Client: The target is a bacterial YdhG-like domain-containing protein: MSAPVVPADVVLALSRHPARVRKQLLDIRLTIFATASATGGVGPLTETLKWGEPAYLTEKTRSGTTIRLGISKLAPDKAAVFFNCRTNLVENFRAHFADTFDFEGNRALIVPASMPLEETPLALCLRMALTYHRRDNG

The starting antibody Fv is: VH: QVQLVQSGAEVKKPGSSVKVSCKASGYFSIIGDMHWVRQAPGQGLEWMGIIKPANGQTYYNQRFKGRVTITADESTSTAYMELSSLRSEDTAVYYCARASIFFKALAYWGQGTLVTVSS VL: DIVMTQTPLSLSVTPGQPASISCRSSQSLLDSDGINLLHWYLQKPGQSPQLLIYKASDRQSGVPDRFSGSGSGTDFTLKISRVEAEDVGVYYCMQNLEKPPTFGQGTKLEIK

Modelled complex:
């Protein structure tokens, strides 16, 4: 299996969400680890909580920027992926993938409820975040 | 939408090699293990091997005794299966299949490539 | 290698009637988390295999709810509650608990 066991504190943080959203968040988590594993130079991820939300960092390689999981207040029935608003990530994702994802400001990608995640460009978006500081991958 | 598009049918002589390609399209090309499965005419499914995209690690069914080589080219999202020292019993349809990262079953299949081995 | 044995090897069903296919493995397919790593595929005439059921009982997206899977350990069943003409083909079970993954011999379903 490509992802580590979900840490107890992450399980607790996700347990506050309805079952459908919790499943989406767990699927996104698995996609983050699968993308990191399939992408050279990313290395192991640090999984922790930031402001009560699961967060994924490339601390050892410093190849990317932090990814956080949660929900958007605008669409609380859908999972959201949060990115550092000082990056150009969400701007670029909106420009290329607005037909698939909704977005909140310059901070969040909102995942559709209606299609399997592996059929969306989510893995591409995650790769761009995980390699953000490696100039030619981002 | 994930699509796996394989190279066309081939006719080969005994003792030669065949290399079948499998191009992943859509957004799912970055992740997920790629498997190869074959089916002789009128027969069942036979698993041949797997390549893991993360590290290029392969595992082969020992029934092929080193005749199978699976490779991948990340820049083109294409996996390859090469079968060497062909025999008439290698006549089959060869499938690539990508496992779902969420439940690991073979959720996405190519259209199949007929390889006919005849003198 | 884990041996997968399907019964029957051939099944002829009147449209609208149920069908049941058995798959037995030579060893338990439960993983360390209690998940059965047993999957069912349908290969319709002239087509590639398609996933129907994964992890013994979970239906793949787009698969009608007349298909259901059950069982645990070494004994598994695929059921079709009301067979339709489009269900014709060969059904395979597959394990991926251990390498190499292995398939059952197949069960051919026909309409009589």
């Amino acid at each position: 299996m490509s992802a580590p066991v979900v840490p107890a504190d992450v399980v607790l943080a996700l347990s506050r969400h309805p079952a459908r959203v919790r499943k989406q968040l767990l699927d996104i988590r698995l996609t983050i680890f699968a993308t990191a594993s399939a992408t050279g130079g990313v290395g192991p991820l640090t999984e922790t909580l930031k402001w009560g939300e699961p967060a994924y960092l490339t601390e050892k390689t410093r190849s990317g920027t932090t990814i956080r999981l949660g929900i958007s207040k605008l669409a609380p029935d859908k999972a959201a992926v949060f990115f550092n608003c000082r990056t150009n990530l969400v701007e670029n994702f909106r420009a290329h993938f607005a037909d698939t994802f909704d977005f909140e400001g310059n901070r969040a990608l909102i995942v559709p409820a209606s299609m399997p995640l592996e059929e969306t460009p989510l893995a591409l978006c995650l790769r761009m975040a995980l390699t953000y500081h490696r100039r030619d991958n981002g | 939408q994930v699509q796996l598009v394989q190279s066309g049918a081939e006719v080969k002589k005994p003792g030669s090699s065949v290399k079948v390609s499998c191009k992943a399209s859509g957004y799912f090309s970055i992740i997920g293990d790629m498997h190869w499965v074959r089916q002789a005419p009128g027969q069942g499914l036979e698993w041949m091997g797997i390549i893991k995209p993360a590290n290029g690690q392969t595992y082969y069914n020992q029934r092929f005794k080193g005749r199978v080589t699976i490779t991948a080219d990340e820049s083109t999202s294409t996996a390859y299966m090469e079968l060497s020292s062909l025999r008439s019993e290698d006549t089959a349809v060869y499938y690539c299949a990508r496992a779902s990262i969420f439940f690991k079953a073979l959720a996405y299949w190519g259209q199949g490539t007929l390889v006919t081995v005849s003198s | 290698d884990i041996v997968m044995t399907q019964t029957p090897l051939s099944l002829s069903v009147t449209p609208g009637q149920p069908a049941s296919i058995s798959c037995r493995s030579s060893q338990s397919l439960l993983d360390s988390d209690g998940i059965n790593l047993l999957h069912w595929y349908l290969q319709k005439p002239g087509q590639s295999p398609q996933l129907l059921i994964y992890k013994a009982s979970d239906r793949q997206s787009g698969v009608p709810d007349r298909f259901s899977g059950s069982g645990s350990g070494t004994d598994f069943t695929l059921k079709i509650s009301r067979v339709e003409a489009e269900d014709v083909g060969v059904y395979y079970c597959m394990q991926n608990l251990e390498k190499p993954p292995t398939f059952g011999q197949g069960t051919k379903l026909e309409i009589k």

Consultant: Every structure here, and every gain, loss or lack of effect, is computed rather than measured.

Client: Numbering each chain sequentially, what does heavy-chain F28→R/I101→Y/F102→R do?

Consultant: The start has no reliable placement on the target, so the old contacts are unknown. This variant ranks lower. Its own pose is uncertain too, leaving the drop unexplained.

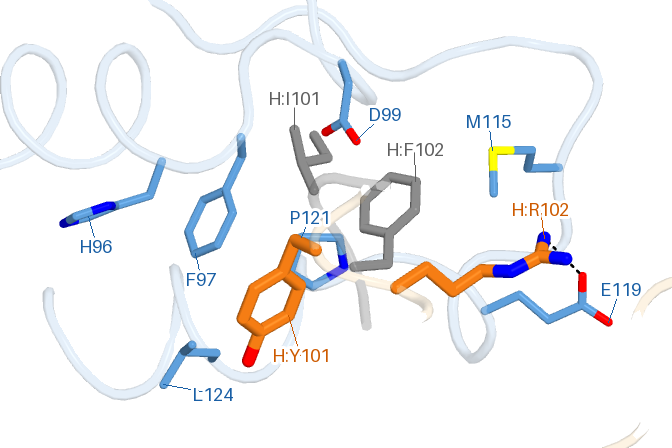
Heavy-chain I101→Y/F102→R near target F97, E119 and L124, with old side chains gray, new ones orange and target residues blue. The close-ups each come from a single predicted structure, whose polar contacts are dashed; the discussion ignores those that don't recur across predictions.

Client: What about heavy-chain Y27→V?

Consultant: This CDR-H1 tyrosine has no established partners in the start. Computed binding goes down. The large ring may matter, but no dependable pose confirms that.

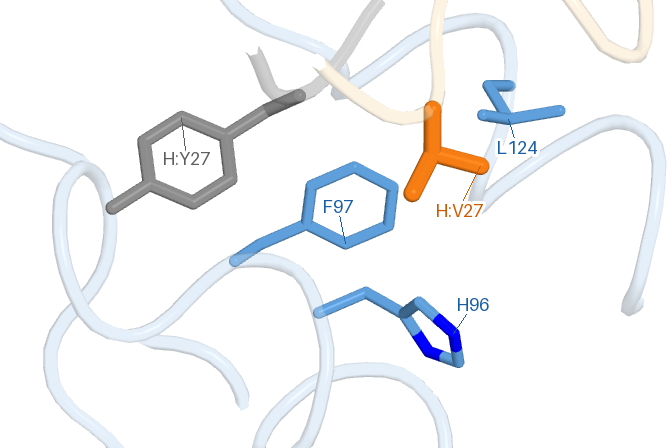
Heavy-chain Y27→V near target H96, F97 and L124.

Client: And heavy-chain Y27→T/F102→I/F103→Y?

Consultant: These aromatics span CDR-H1 and CDR-H3, their contacts unknown. The calculation disfavors the combination. Placement stays unclear, and no single change can be blamed.

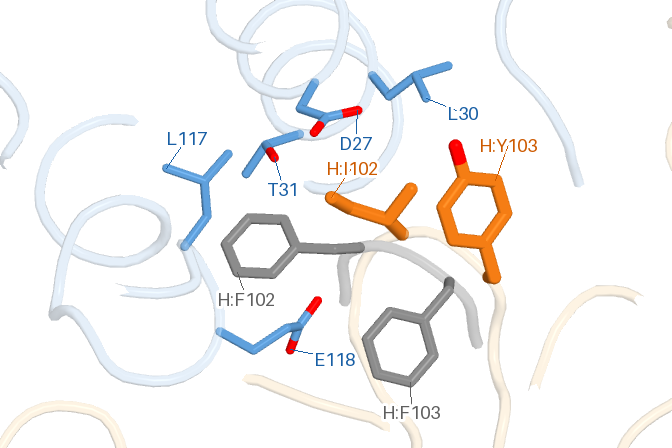
Heavy-chain F102→I/F103→Y near target D27, L30 and L117.

Client: How does heavy-chain L106→F fare?

Consultant: A CDR-H3 leucine with undetermined partners becomes a bulkier ring. Predicted affinity is lower, and the unsettled pose offers no reason.

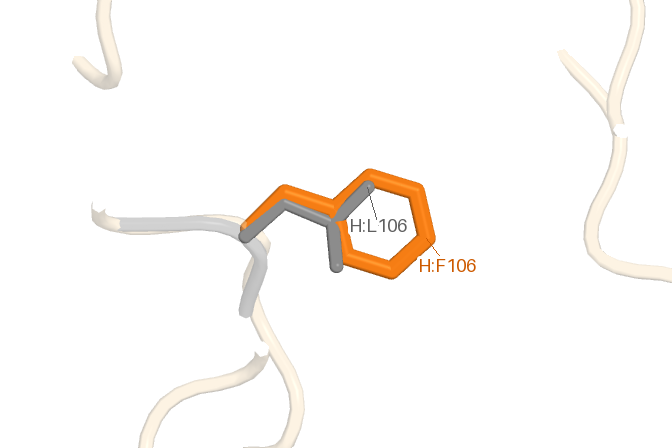
Heavy-chain L106→F, with no target residue close enough to draw.

Client: What happens with heavy-chain Y27→W/F28→W/F102→L?

Consultant: Two CDR-H1 rings grow and a CDR-H3 ring disappears, all without known contacts. The modelled interaction gets weaker, and the geometry remains too doubtful to interpret.

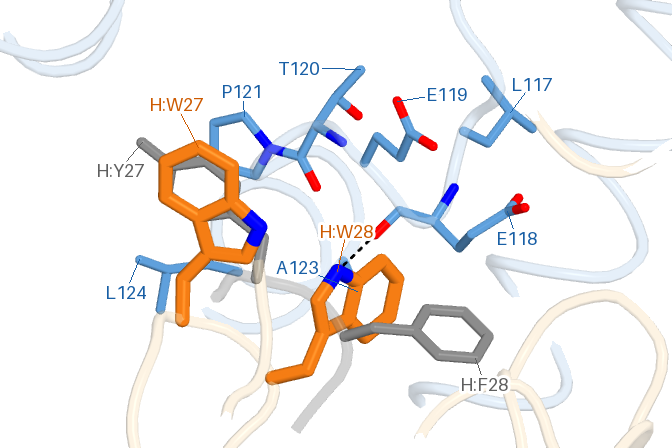
Heavy-chain Y27→W/F28→W near target E119, T120 and L124.

Client: And heavy-chain Y108→R?

Consultant: A positive charge replaces the tyrosine ending CDR-H3, whose partners are unresolved. It ranks lower. Losing the ring might be the cost, though there is no trustworthy pose to check.

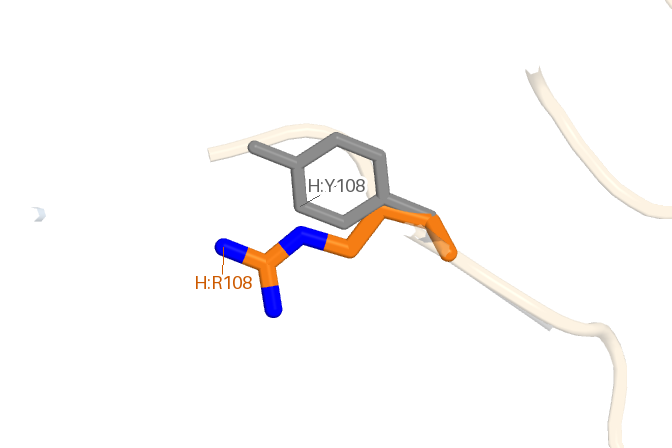
Heavy-chain Y108→R, with no target residue in drawing range.

Client: What about the combination heavy-chain I101→S/F102→V/Y108→R?

Consultant: This trims hydrophobic bulk from CDR-H3, where the original contacts are unknown. Computed binding goes down, again without a structural explanation.

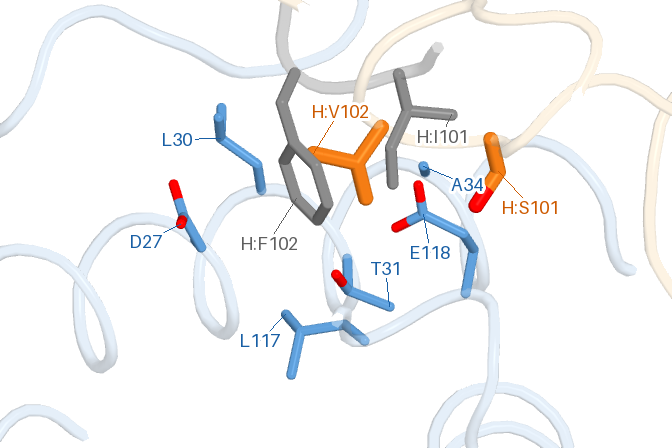
Heavy-chain I101→S/F102→V near target L30, T31 and A34.

Client: How does the round with heavy-chain P53→L/S100→N/F102→Y go?

Consultant: It alters CDR-H2 and CDR-H3 residues with no assignable partners. Predicted affinity is lower, for reasons the uncertain pose cannot reveal. The start remains the best design so far.

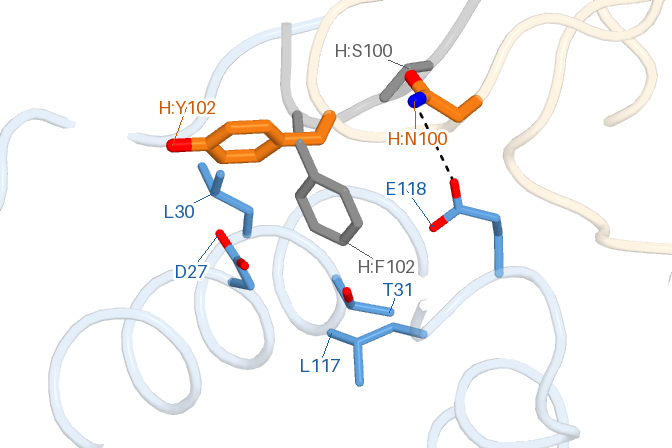
Heavy-chain S100→N/F102→Y near target D27, L117 and E118.

Client: What about heavy-chain F103→T?

Consultant: A CDR-H3 phenylalanine with unknown contacts becomes small and polar. Computed binding goes up sharply, and the change is carried forward. The threonine makes no lasting target contact, so the benefit seems indirect: the bulky ring may have hindered the loop from seating.

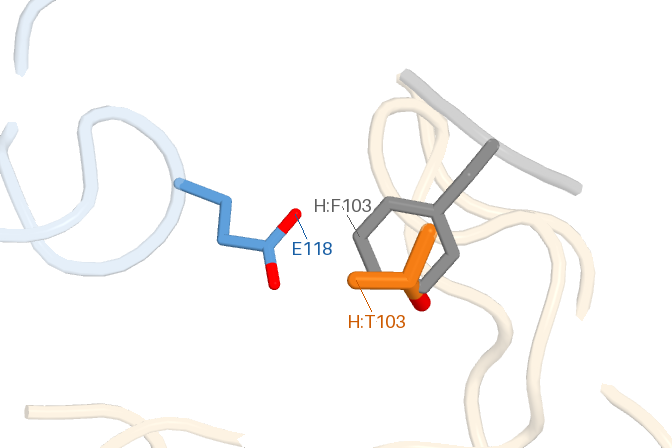
Heavy-chain F103→T near target E118.

Client: And heavy-chain S29→P on top of that?

Consultant: This CDR-H1 serine only grazes target E118. The variant ranks higher and becomes the best design so far. Proline has no consistent target partner here, but it restricts the backbone and may steady a useful loop shape.

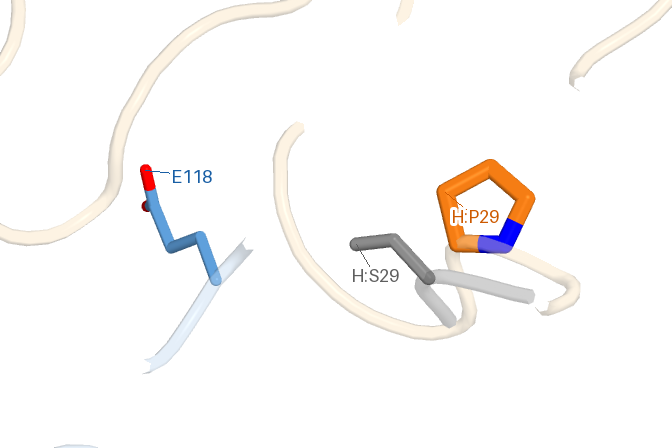
Heavy-chain S29→P near target E118.

Client: What does heavy-chain F102→N do?

Consultant: The CDR-H3 phenylalanine rests against target D27, L30, L117 and E118, all in helices. The modelled interaction gets much weaker, and the pose becomes unreliable. A small polar amide probably cannot replace a ring covering those leucines.

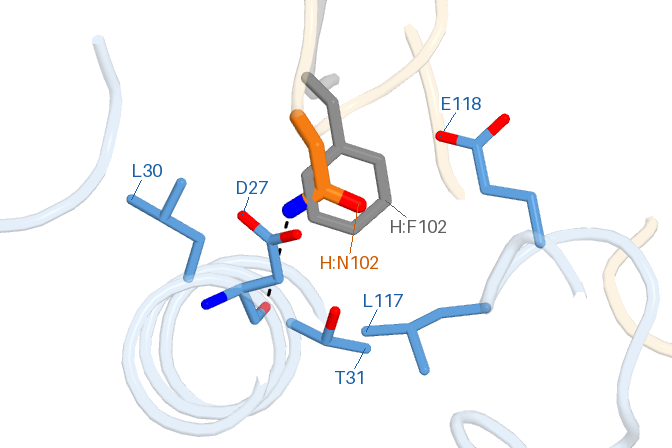
Heavy-chain F102→N near target D27, L30, L117 and E118.

Client: How about heavy-chain P53→M?

Consultant: This CDR-H2 proline has no persistent contact with the target. The change is disfavored by the calculation. Methionine finds no partner either, so contacts don't explain it; proline may help shape the loop.

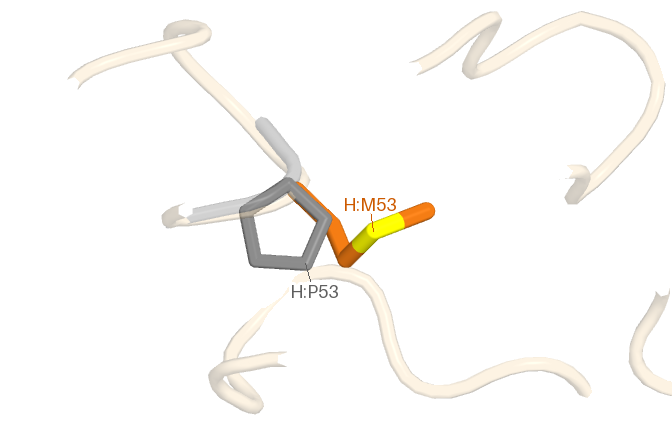
Heavy-chain P53→M, with no target residue near enough to show.

Client: And heavy-chain K52→D/A54→S/Y108→W?

Consultant: In CDR-H2, K52 has no regular target partner and A54 lies against target A38. In CDR-H3, Y108 hydrogen-bonds to target E118 and leans on both E118 and E119. Predicted affinity is higher, and all three changes are kept.

Now heavy-chain D52 brushes target M1, S54 meets target M1 and S37, and W108 lies against target E118 without the hydrogen bond. Heavy-chain P29 settles onto target A123, L124 and R127, while heavy-chain I30 leaves A123 and R127 and heavy-chain V2 leaves target E119. That reseating may explain the gain, but no individual change can take the credit.

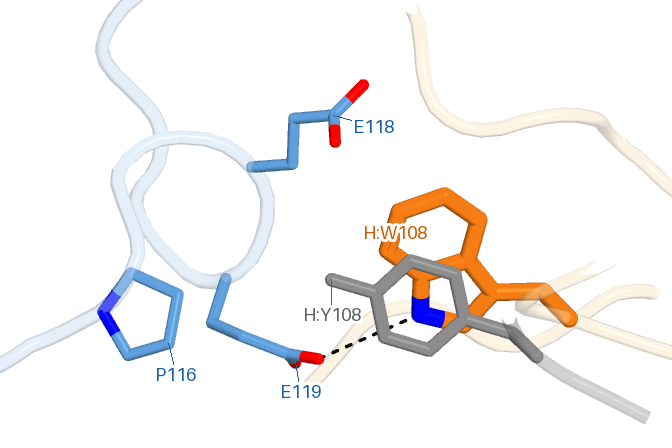
Heavy-chain Y108→W near target P116, E118 and E119.

Client: What happens with heavy-chain K104→R?

Consultant: This CDR-H3 lysine just skims target M1. The variant ranks far lower than the best design so far. Arginine holds no target contact, and although heavy-chain E74 gains a salt bridge to target R127, heavy-chain R98 loses its bridge to target E118 and heavy-chain I101 comes off target T31. The charge is unchanged, so the broader side chain may be disturbing how the loop sits.

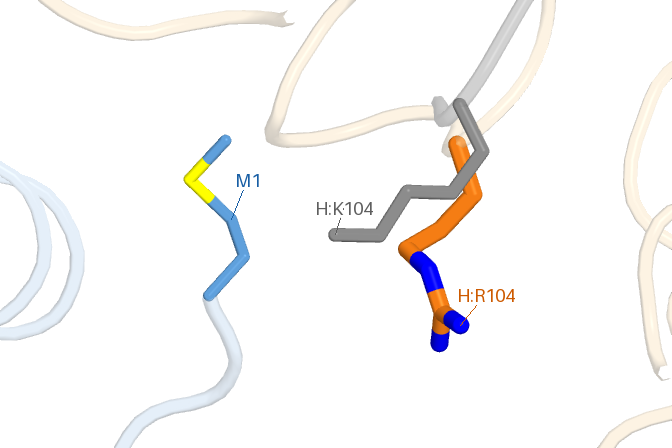
Heavy-chain K104→R near target M1.

Client: And heavy-chain N55→Y?

Consultant: This CDR-H2 asparagine has no stable target partner. Computed binding goes down steeply. The tyrosine only just reaches target S37, and heavy-chain I31 loses target T35. Heavy-chain E74 again bridges to target R127, giving up target T39 and its hydrogen bond to the G40 backbone. The added bulk may nudge the antibody away from that target loop.

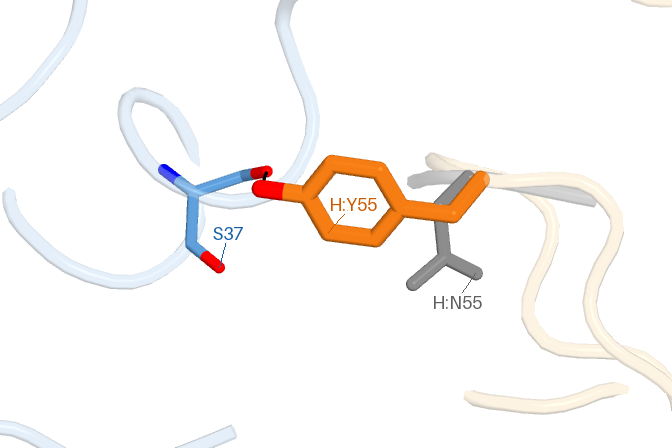
Heavy-chain N55→Y near target S37.

Client: How does heavy-chain F102→E fare?

Consultant: The ring still covers target D27, L30, L117 and E118. Predicted affinity is much lower, with no dependable pose. Glutamate likely sacrifices the hydrophobic fit while bringing negative charge beside two acidic target residues.

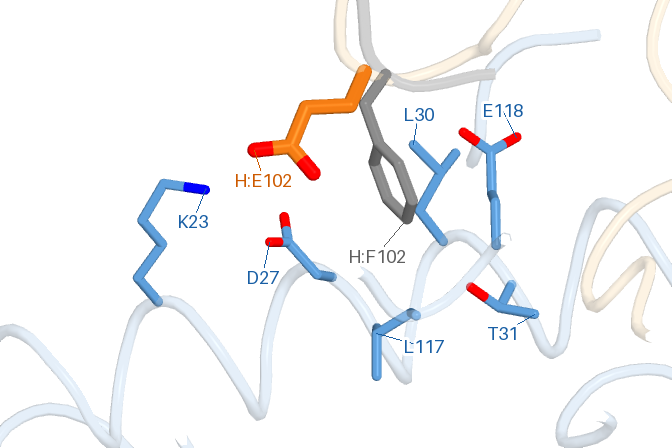
Heavy-chain F102→E near target D27, L30, L117 and E118.

Client: What about heavy-chain Y27→F/F28→D/P53→E?

Consultant: Heavy-chain Y27 sits against target F97 and L124, heavy-chain F28 against target E119 and T120, and heavy-chain P53 lightly meets target S37 and A38. The calculation strongly disfavors this round, and the placement becomes uncertain. An aspartate near target E119 could be repelled, but the three effects cannot be separated.

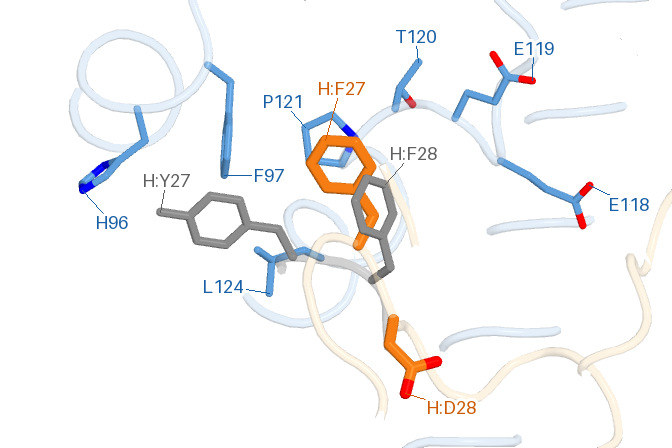
Heavy-chain Y27→F/F28→D near target F97, E119, T120 and L124.

Client: Which design ranks highest overall?

Consultant: The one carrying heavy-chain S29→P/K52→D/A54→S/F103→T/Y108→W. It ranks far higher than the start and has a confidently predicted interface. Its sequence is: VH: QVQLVQSGAEVKKPGSSVKVSCKASGYFPIIGDMHWVRQAPGQGLEWMGIIDPSNGQTYYNQRFKGRVTITADESTSTAYMELSSLRSEDTAVYYCARASIFTKALAWWGQGTLVTVSS VL: DIVMTQTPLSLSVTPGQPASISCRSSQSLLDSDGINLLHWYLQKPGQSPQLLIYKASDRQSGVPDRFSGSGSGTDFTLKISRVEAEDVGVYYCMQNLEKPPTFGQGTKLEIK

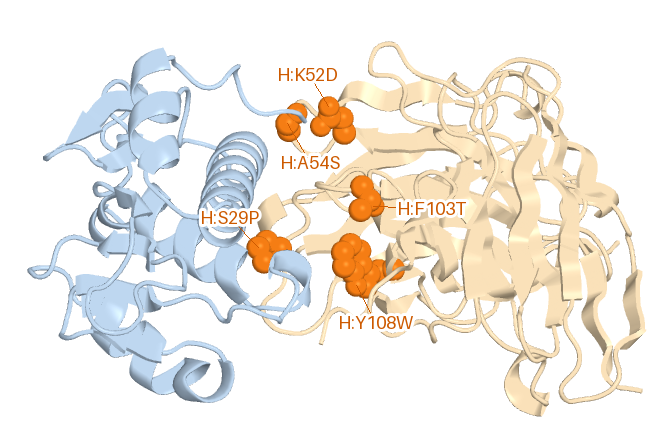
The whole final complex, with the target pale blue, the binder pale orange and side chains that differ from the start as orange spheres.

Client: So what does this target want from a binder?

Consultant: The predictions favor hydrophobic heavy-chain residues laid across the target's helices, with no light-chain contact evident. In CDR-H3, F102 covers target L30 and L117, and I101 meets target L30, T31 and A34. In CDR-H1, aromatic Y27 and F28, rigid P29 and branched I31 extend the contact over target F97, T120, A123, L124 and A34.

Target E118 is the polar anchor. It takes a salt bridge from heavy-chain R98 and hydrogen bonds from heavy-chain S100 and the I101 backbone, with heavy-chain W108 alongside. Elsewhere, the small heavy-chain S54 fits by target S37, and the heavy-chain framework residue E74 holds the target's G40 backbone. Several of these roles rest on the modelled structure alone.

The single changes favor threonine over phenylalanine at heavy-chain 103, and prolines at 29 and 53. On that chain, they argue most strongly against asparagine or glutamate at 102, arginine at 104 and tyrosine at 55, and also against valine at 27, phenylalanine at 106 and arginine at 108. Even positions that scarcely touch the target can shift predicted binding greatly, probably by setting how the contacting loops sit.